Client: The binder covers a mostly helical surface of the bacterial cell division protein ZapA, where exposed leucines and a methionine lie among several glutamates.

The target sequence is: MNSSHRVKVLGREVHVRSTASPEQVREVEACVNETIVELQESMKAADPQLIAILALLNLAESYLLQSRENSRLERLVQERVSRLISRIDATRKHT

The starting antibody Fv is: VH: EVQLVESGPALVKPTQTLTLTCSFSGFSLRGGAAGISWIRQPPGKALEWLALISIGPNSNYITYSSSLKTRLTISKDTSKSQVVLTMTNMDPVDTATYYCARTFPLQLLGFITVTLWGRGTLVTVSS VL: QPVLTQPPSASGTPGQRVTISCSGSSSNIGSGTVSWYQQVPGTAPKLLIYGDNYRQSGVPDRFSGSKSATSASLAISGLQSEDEADYYCAAPDLSGSTQLVFGGGTKLTVL

Predicted structure:
């Protein structure tokens, strides 16, 4: 079911129609706005565009770093599964 | 609003392990913009960065000073709003004021800024 | 041997302009952004300049930062007695795992 959501960032409103729950929309909005507030407090610049750029860079880098760790963990799990399969194959016949 | 408070022993004997705790408040735990660094300063000497840990749920990374890496462990407990630094095999040359500090860390892009410093805690290493 | 090199001292009289240099390499200042910190004796440092040339909130506009190639500079115009402090530059070092490196510090005296 599509519903209308209001998302407010840097004093601007965007209206979004989505099947996402209100809680999912609030979570996205909070993540973005809390990142922006931290930057406004910690790296004050008069230019809202610079704050937005730094927020985008911060969120993108966080995504890329997490994506690399997920890929590493996926490889470790696959290697472990492969070793377990090899142990089963080497010991005896399947039952 | 935003606060950083270091705690730990004022005196440590050589070879002992130092454990320092940073209690922080006023940081968003949903945003990705914050990390905590430990930085030290021997009396009358320059600042030396020790370690960085991300504190938001979107980032899970730790970096250490390359020269001290084997002696350092940094960890976080976000439910307690704490970061802990452990430094092994203390020596009198490690006598310094130790700061916990809020850091904005764009590691891949080389944009790293210490945005807020705690008051520091003096740790003396003496036999 | 410090990674970032600063003069150990600098001085000026009230009203003058003073410049503090910070010299690094392609792996730090040449690859990442510079920040500057002021430390009044007996206190914790505070952020003055980030991103090479942006002033932190509450820092007077007589403080400015600049960068060229592998060197950075902090300029203080209209020098005042309360500017007497230690000044540190810092930059990320990207030659291995990223880490923050500091300069040796410059003690500024206001005559």

Consultant: All structures and binding outcomes here come from computation, and none from measurement. Numbering is sequential along each chain, not a standard antibody scheme.

Client: The first step is heavy G31N, N60P and P105K. The old residues only graze the target: Gly31 near Cys31, Glu34 and Thr35, Asn60 near Gln66, Pro105 near Glu61. Does this undermine the working design?

Consultant: No, it is predicted to keep pace, so we keep the starting sequence. Heavy Asn31 hydrogen-bonds to target Asn58, but heavy Ser28 loses its bonds to target Glu34 and Glu38, perhaps cancelling the gain.

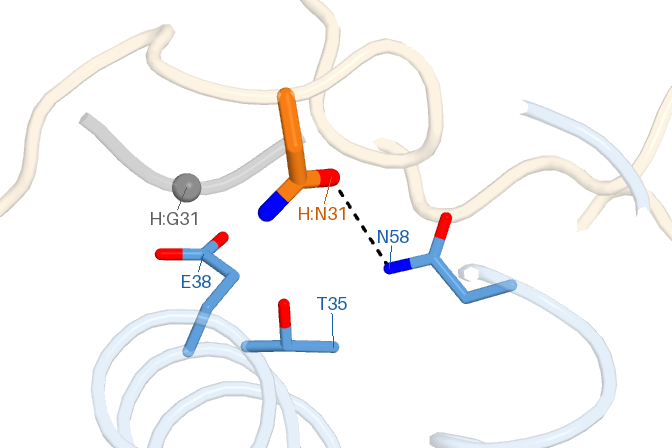
Heavy G31N near target Thr35, Glu38 and Asn58, with the old binder overlaid on the new pose, old side chain gray, new orange and target residues blue. Dashes in these pictures mark polar contacts in a single prediction; some don't hold up in repeat predictions, and the text doesn't count them.

Client: Next come heavy P105D and L109Y with light Y50L. Leu109 touches target Leu57 and Glu61, while Tyr50 bonds to the backbone of target Met43 and Lys44. Would swapping improve our hit?

Consultant: No, a predicted setback, with no reliable pose. Leucine lacks tyrosine's bonding hydroxyl, and Asp105 may repel target Glu61.

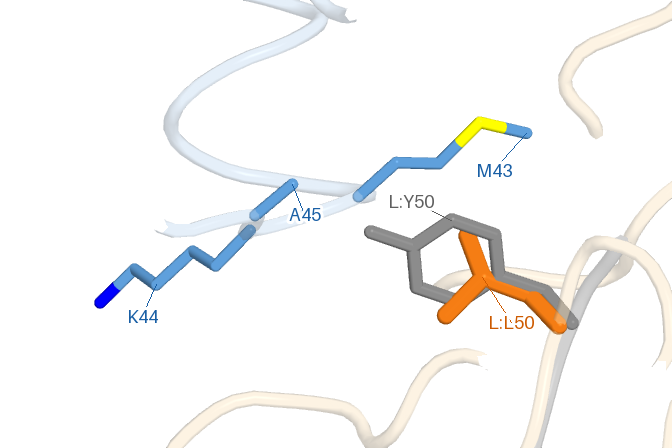
Light Y50L overlaid on the earlier pose, beside target Met43, Lys44 and Ala45.

Client: What is the net effect of heavy R102E, F111N and T115V? Arg102 salt-bridges target Glu41, Phe111 rests on target Met43 and Leu54, and Thr115 on target Ser42 and Met43.

Consultant: A large net loss in predicted binding, and no trustworthy pose. Reversing a charge beside glutamate and making a hydrophobic contact polar could both hurt.

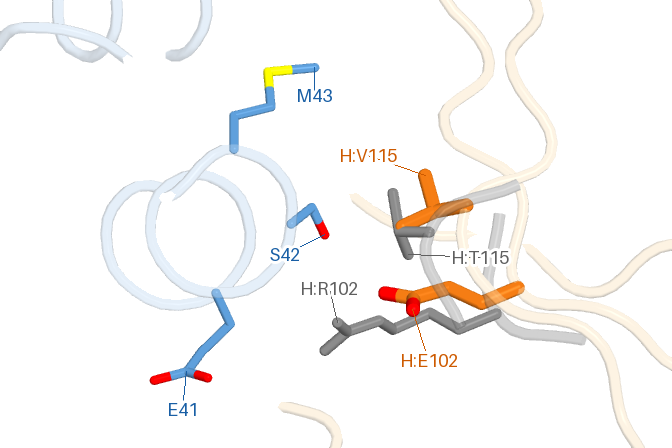
Heavy R102E and T115V with target Glu41, Ser42 and Met43.

Client: Would heavy G31R with L106T be preferred? Gly31 makes little contact, while Leu106 lies against target Leu57, Asn58 and Glu61.

Consultant: No, the working design is expected to bind better. The variant's placement is uncertain, but small, polar threonine may cover that surface less well.

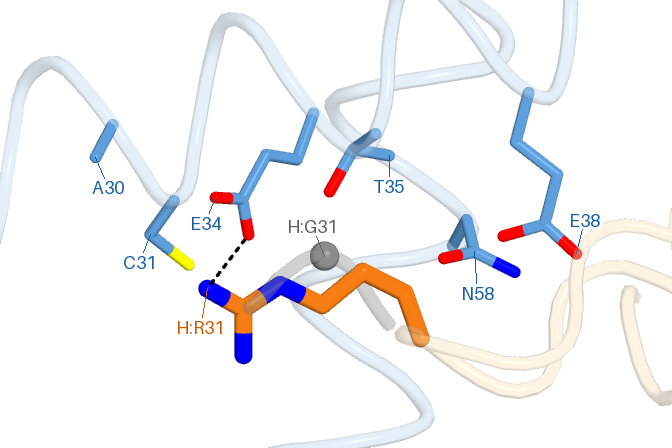
Heavy G31R near target Cys31, Glu34, Thr35 and Glu38.

Client: Suppose it carries heavy R30T and A33G with light Y54F. Arg30 touches target Ala30 and Glu34, Ala33 meets target Glu38, Leu39 and Asn58, and Tyr54 touches target Leu50. How would it fare?

Consultant: Likely on par in the model, so nothing is adopted. Thr30 hydrogen-bonds to target Glu34, possibly offsetting the packing Gly33 gives up. Phe54 still covers target Leu50, suggesting the ring suffices.

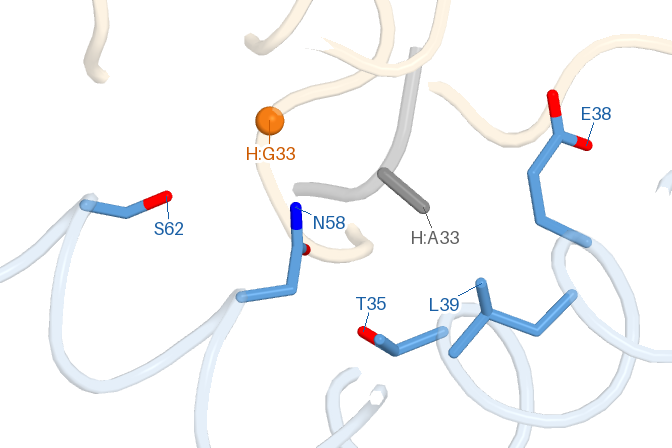
Heavy A33G beside target Glu38, Leu39 and Asn58.

Client: Would heavy Y61R, L106Y and T115R be a step backward? Tyr61 leans on target Leu65, Leu106 on target Leu57, and Thr115 on target Met43.

Consultant: Yes, predicted binding worsens sharply, and no pose is convincing. Two charges arrive at hydrophobic contacts, and tyrosine may fit poorly in leucine's place.

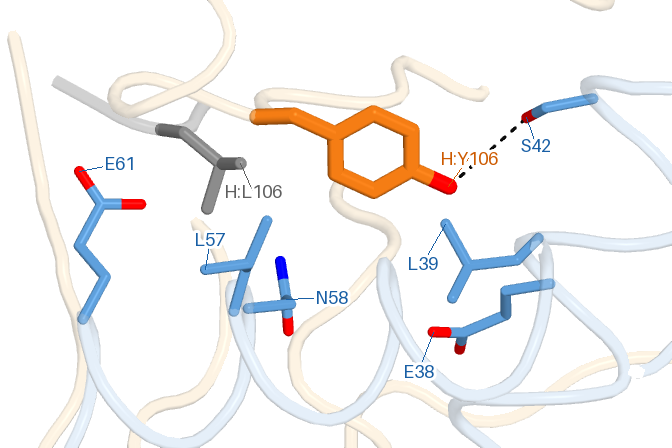
Heavy L106Y with target Leu57, Asn58 and Glu61.

Client: Heavy Phe104 nestles against target Leu39, Met43 and Asn58, and light Gln56 bonds to the target's Ser42 backbone. Do heavy F104R and light Q56H undermine that?

Consultant: Yes, severely, by prediction. There is no dependable pose to inspect, but a charge probably suits that greasy patch badly, and histidine may miss the backbone bond.

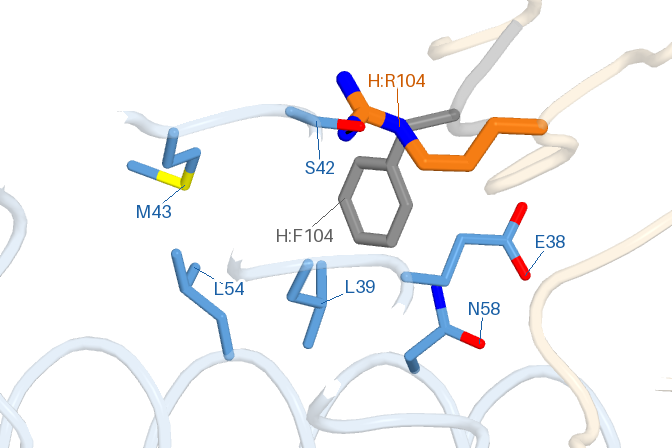
Heavy F104R among target Leu39, Met43, Leu54 and Asn58.

Client: Would heavy G32Q with light Y50V and R55Y be an improvement? Gly32's backbone bonds to target Thr35 and Asn58, Tyr50 holds target Met43 and Lys44, and Arg55 brushes that lysine.

Consultant: No, a computed setback, with the pose unresolved. Glutamine may crowd a close backbone approach, and valine cannot supply tyrosine's hydrogen bonds.

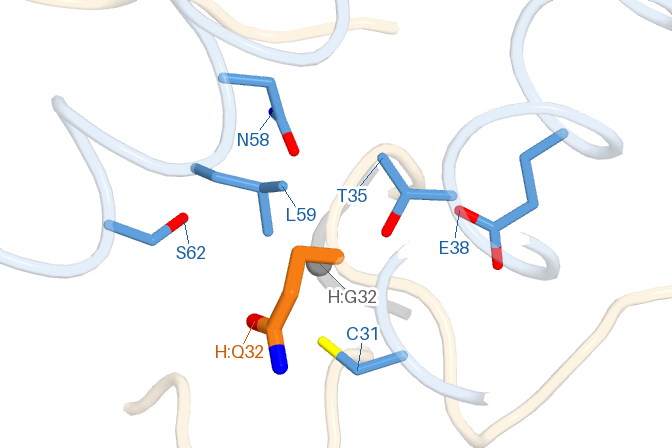
Heavy G32Q near target Thr35, Asn58 and Leu59.

Client: What is the net effect of heavy L106I and T115P? The old residues cover target Leu57, Asn58 and Glu61, and target Ser42 and Met43, respectively.

Consultant: A predicted net loss, without a credible pose. Isoleucine branches closer to the backbone and proline constrains it, so either might distort heavy CDR3.

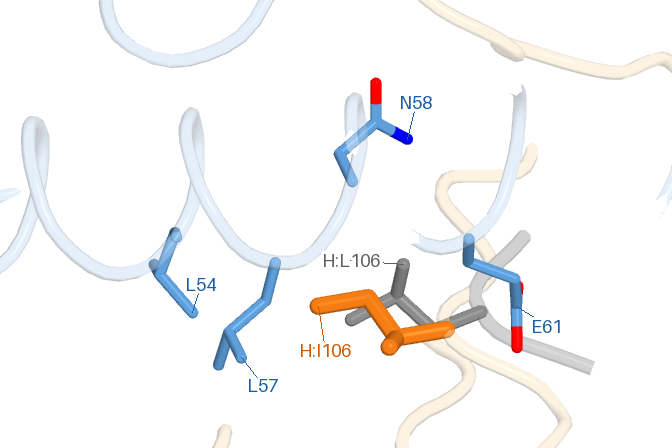
Heavy L106I beside target Leu54, Leu57, Asn58 and Glu61.

Client: Would heavy G31Y with light S57Y be preferred? Gly31 skims the target helix, and Ser57 touches target Lys44.

Consultant: No, neither design is predicted to bind better, so we stay put. Tyr31 packs against target Cys31 and Glu34, and Tyr57 keeps the lysine contact. Heavy Ser28 and Arg30 lose packing, so contacts seem merely to be traded.

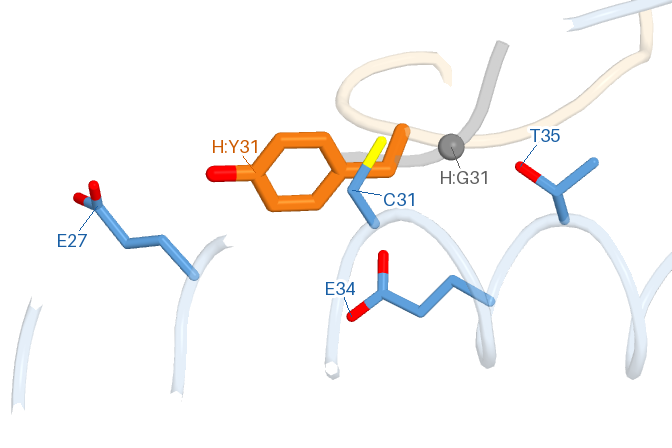
Heavy G31Y with target Glu27, Cys31, Glu34 and Thr35.

Client: How would heavy A33L, R102N and L109K fare? Ala33 sits against target Glu38 and Leu39, Arg102 pairs with target Glu41, and Leu109 meets target Leu57.

Consultant: Likely worse, the model says, and it settles on no pose. Crowding at heavy position 33, a lost salt bridge or a charge against leucine could each contribute.

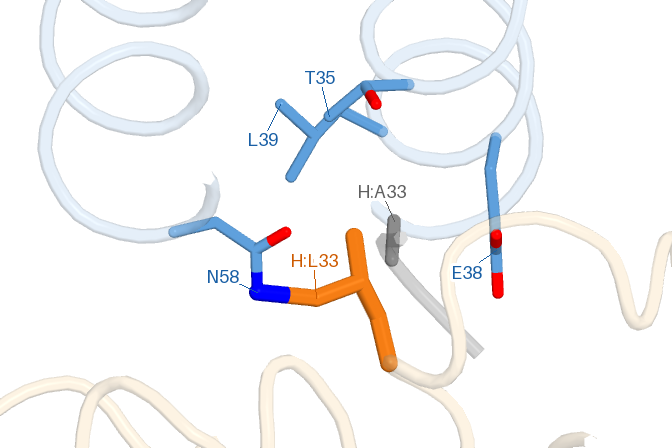
Heavy A33L near target Thr35, Glu38, Leu39 and Asn58.

Client: Would heavy S28R and N58I be a step backward? Ser28 hydrogen-bonds to target Glu34 and Glu38, while heavy Asn58 scarcely reaches target Ser62 and Gln66.

Consultant: No, a predicted step forward, and this becomes the working design. Ile58 packs against target Gln66, while Arg28 only grazes target Val37 and Glu38. The added packing may help, though these contacts explain little.

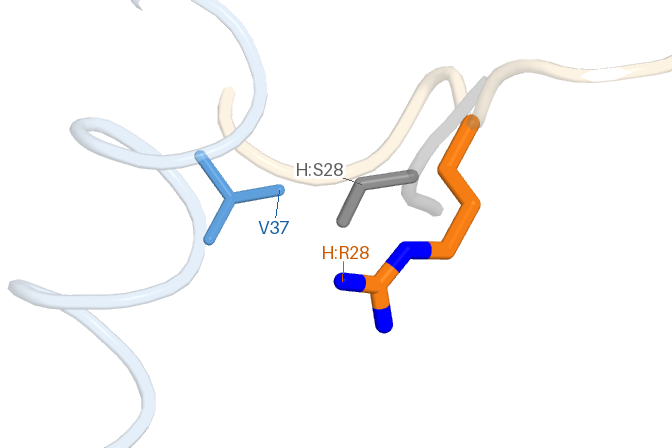
Heavy S28R near target Val37, with the old binder overlaid on the new pose.

Client: Does heavy R28S with light P92A undermine it? Arg28 has only those faint contacts, and Pro92 has no lasting ones.

Consultant: No, it keeps pace in the predictions, and neither edit is taken up. Ser28 regains its bond to target Glu34, while Ala92 stays off the target. This hints that heavy Ile58 matters more than Arg28 here, though the light edit clouds the comparison.

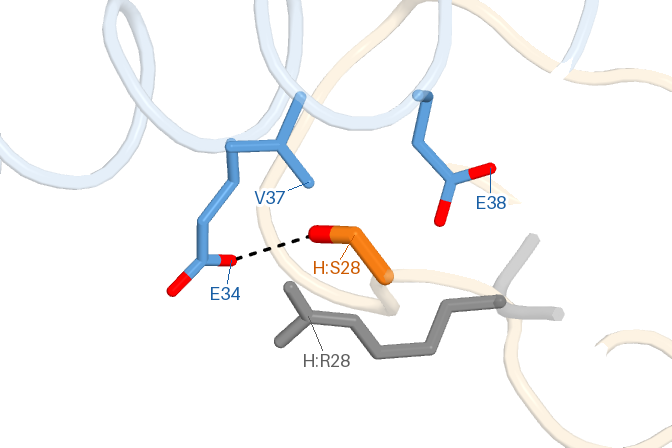
Heavy R28S beside target Glu34, Val37 and Glu38.

Client: Would heavy P57D, N60R and T113V improve our hit? None of the old residues holds a steady contact in the working design.

Consultant: Yes, a predicted improvement, and all three carry forward. Arg60 hydrogen-bonds to target Gln66, Val113 packs against target Met43, and Asp57 makes no steady contact. Heavy Arg28 now salt-bridges target Glu41, and heavy Ile58 reaches target Cys31. The gain may be spread across the interface.

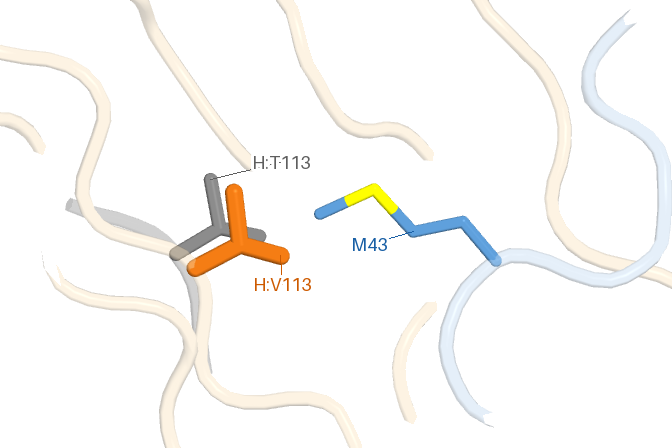
Heavy T113V with target Met43.

Client: What is the net effect of heavy R28V, R60G and L106G? Arg28 lies along target Glu34, Val37 and Glu38 to reach Glu41, Arg60 bonds to target Gln66, and Leu106 covers target Leu57.

Consultant: A large predicted net loss, with no reliable placement. Removing a salt bridge, a hydrogen bond and hydrophobic packing together probably leaves too little grip.

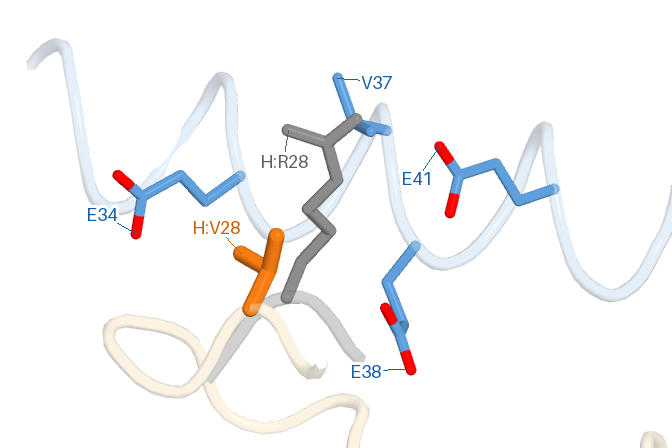
Heavy R28V near target Glu34, Val37, Glu38 and Glu41.

Client: Would heavy R30S with S59D be preferred? Arg30 lies on target Ala30 and Glu34, bonding to the latter through backbone, and Ser59 brushes target Ser62.

Consultant: No, the working design binds better in the model. Ser30 keeps only packing on target Glu34, and Asp59 hardly reaches target Gln66. Heavy Gly32 and Ala33 lose backbone bonds, so the loop may sit less snugly, and the added negative charge may not help.

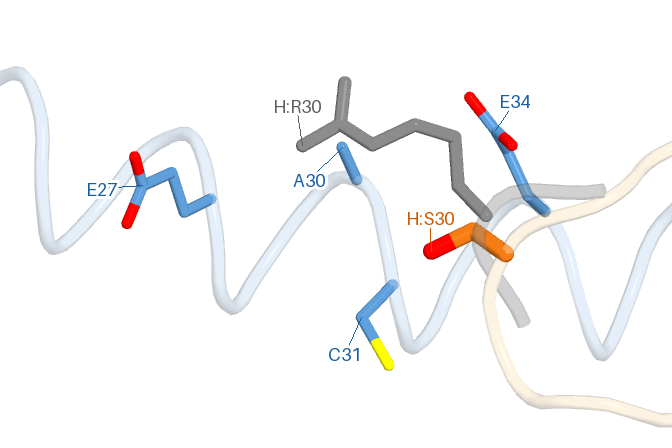
Heavy R30S with target Glu27, Ala30, Cys31 and Glu34.

Client: How would heavy R28S with G31A fare? Arg28 bridges to target Glu41, while Gly31 still only skims the helix.

Consultant: Likely worse, as modelled. Ser28 bonds to target Glu34 and Glu38, and Ala31 packs against target Glu34 and Thr35. However, the salt bridge goes, as do backbone bonds from heavy Arg30 and Gly32. Serine was tolerated before that bridge formed, so arginine may matter more now, or alanine may shift the loop.

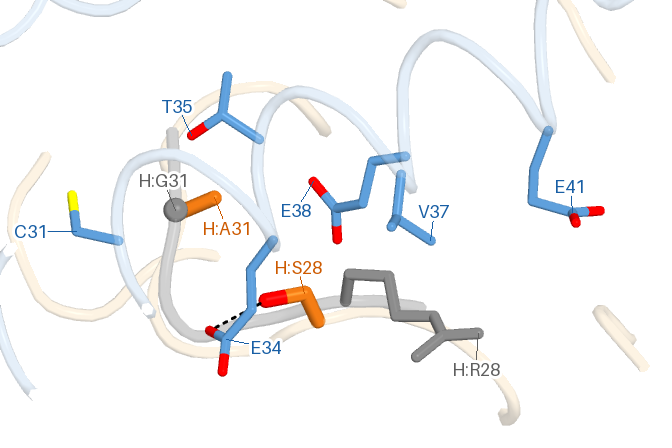
Heavy R28S and G31A along target Glu34, Thr35, Glu38 and Glu41.

Client: Would heavy G35Y with light P92A be a step backward? Neither old residue consistently touches the target.

Consultant: No, a computed step forward, and both are kept. Tyr35 just grazes target Asn58 and Ser62, Ala92 stays clear, and a few contacts elsewhere disappear, so contacts don't explain it. P92A earlier accompanied a tie, which tentatively points to the tyrosine.

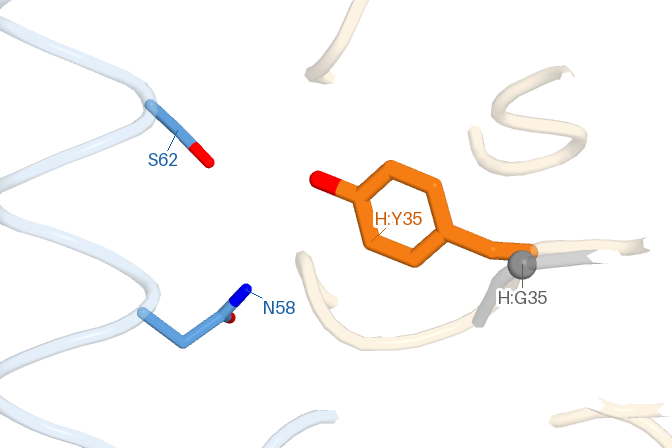
Heavy G35Y near target Asn58 and Ser62.

Client: Which design comes out best overall?

Consultant: This one, with heavy S28R, G35Y, P57D, N58I, N60R and T113V and light P92A. Its predicted binding is far better than the start's, though its interface is only moderately certain, and the Arg60 and Val113 contacts do not persist in it.

Its sequence is: VH: EVQLVESGPALVKPTQTLTLTCSFSGFRLRGGAAYISWIRQPPGKALEWLALISIGDISRYITYSSSLKTRLTISKDTSKSQVVLTMTNMDPVDTATYYCARTFPLQLLGFIVVTLWGRGTLVTVSS VL: QPVLTQPPSASGTPGQRVTISCSGSSSNIGSGTVSWYQQVPGTAPKLLIYGDNYRQSGVPDRFSGSKSATSASLAISGLQSEDEADYYCAAADLSGSTQLVFGGGTKLTVL

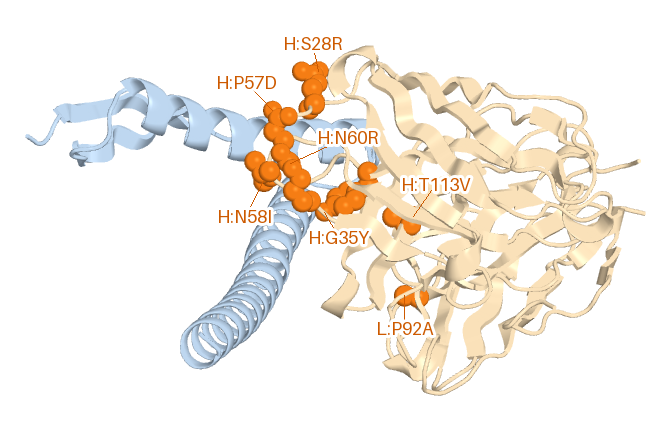
The final complex, with the target pale blue, the binder pale orange and side chains that differ from the start as orange spheres.

Client: So what does this target want from a binder?

Consultant: The predictions favor hydrophobic cover for target Leu39, Met43, Leu54, Leu57 and Leu65, supplied by heavy Phe104, Leu106, Leu108, Leu109, Phe111 and Tyr61. They favor arginines at heavy 28 and 30 facing target Glu41 and Glu34, small residues at heavy 32 and 33 close to the helices, and isoleucine at heavy 58 near target Cys31. Heavy Gln107 and Leu108 hold target Glu61 through backbone bonds. On the light chain, aromatic rings at 50 and 54 cover target Met43 and Leu50, while Gln56 bonds to target Ser42.

They disfavor charges on the hydrophobic patch, acids facing the glutamates, and replacing heavy Leu106, Arg102, Thr115 or light Tyr50. Since the edits come in groups, these are patterns rather than verdicts on single residues.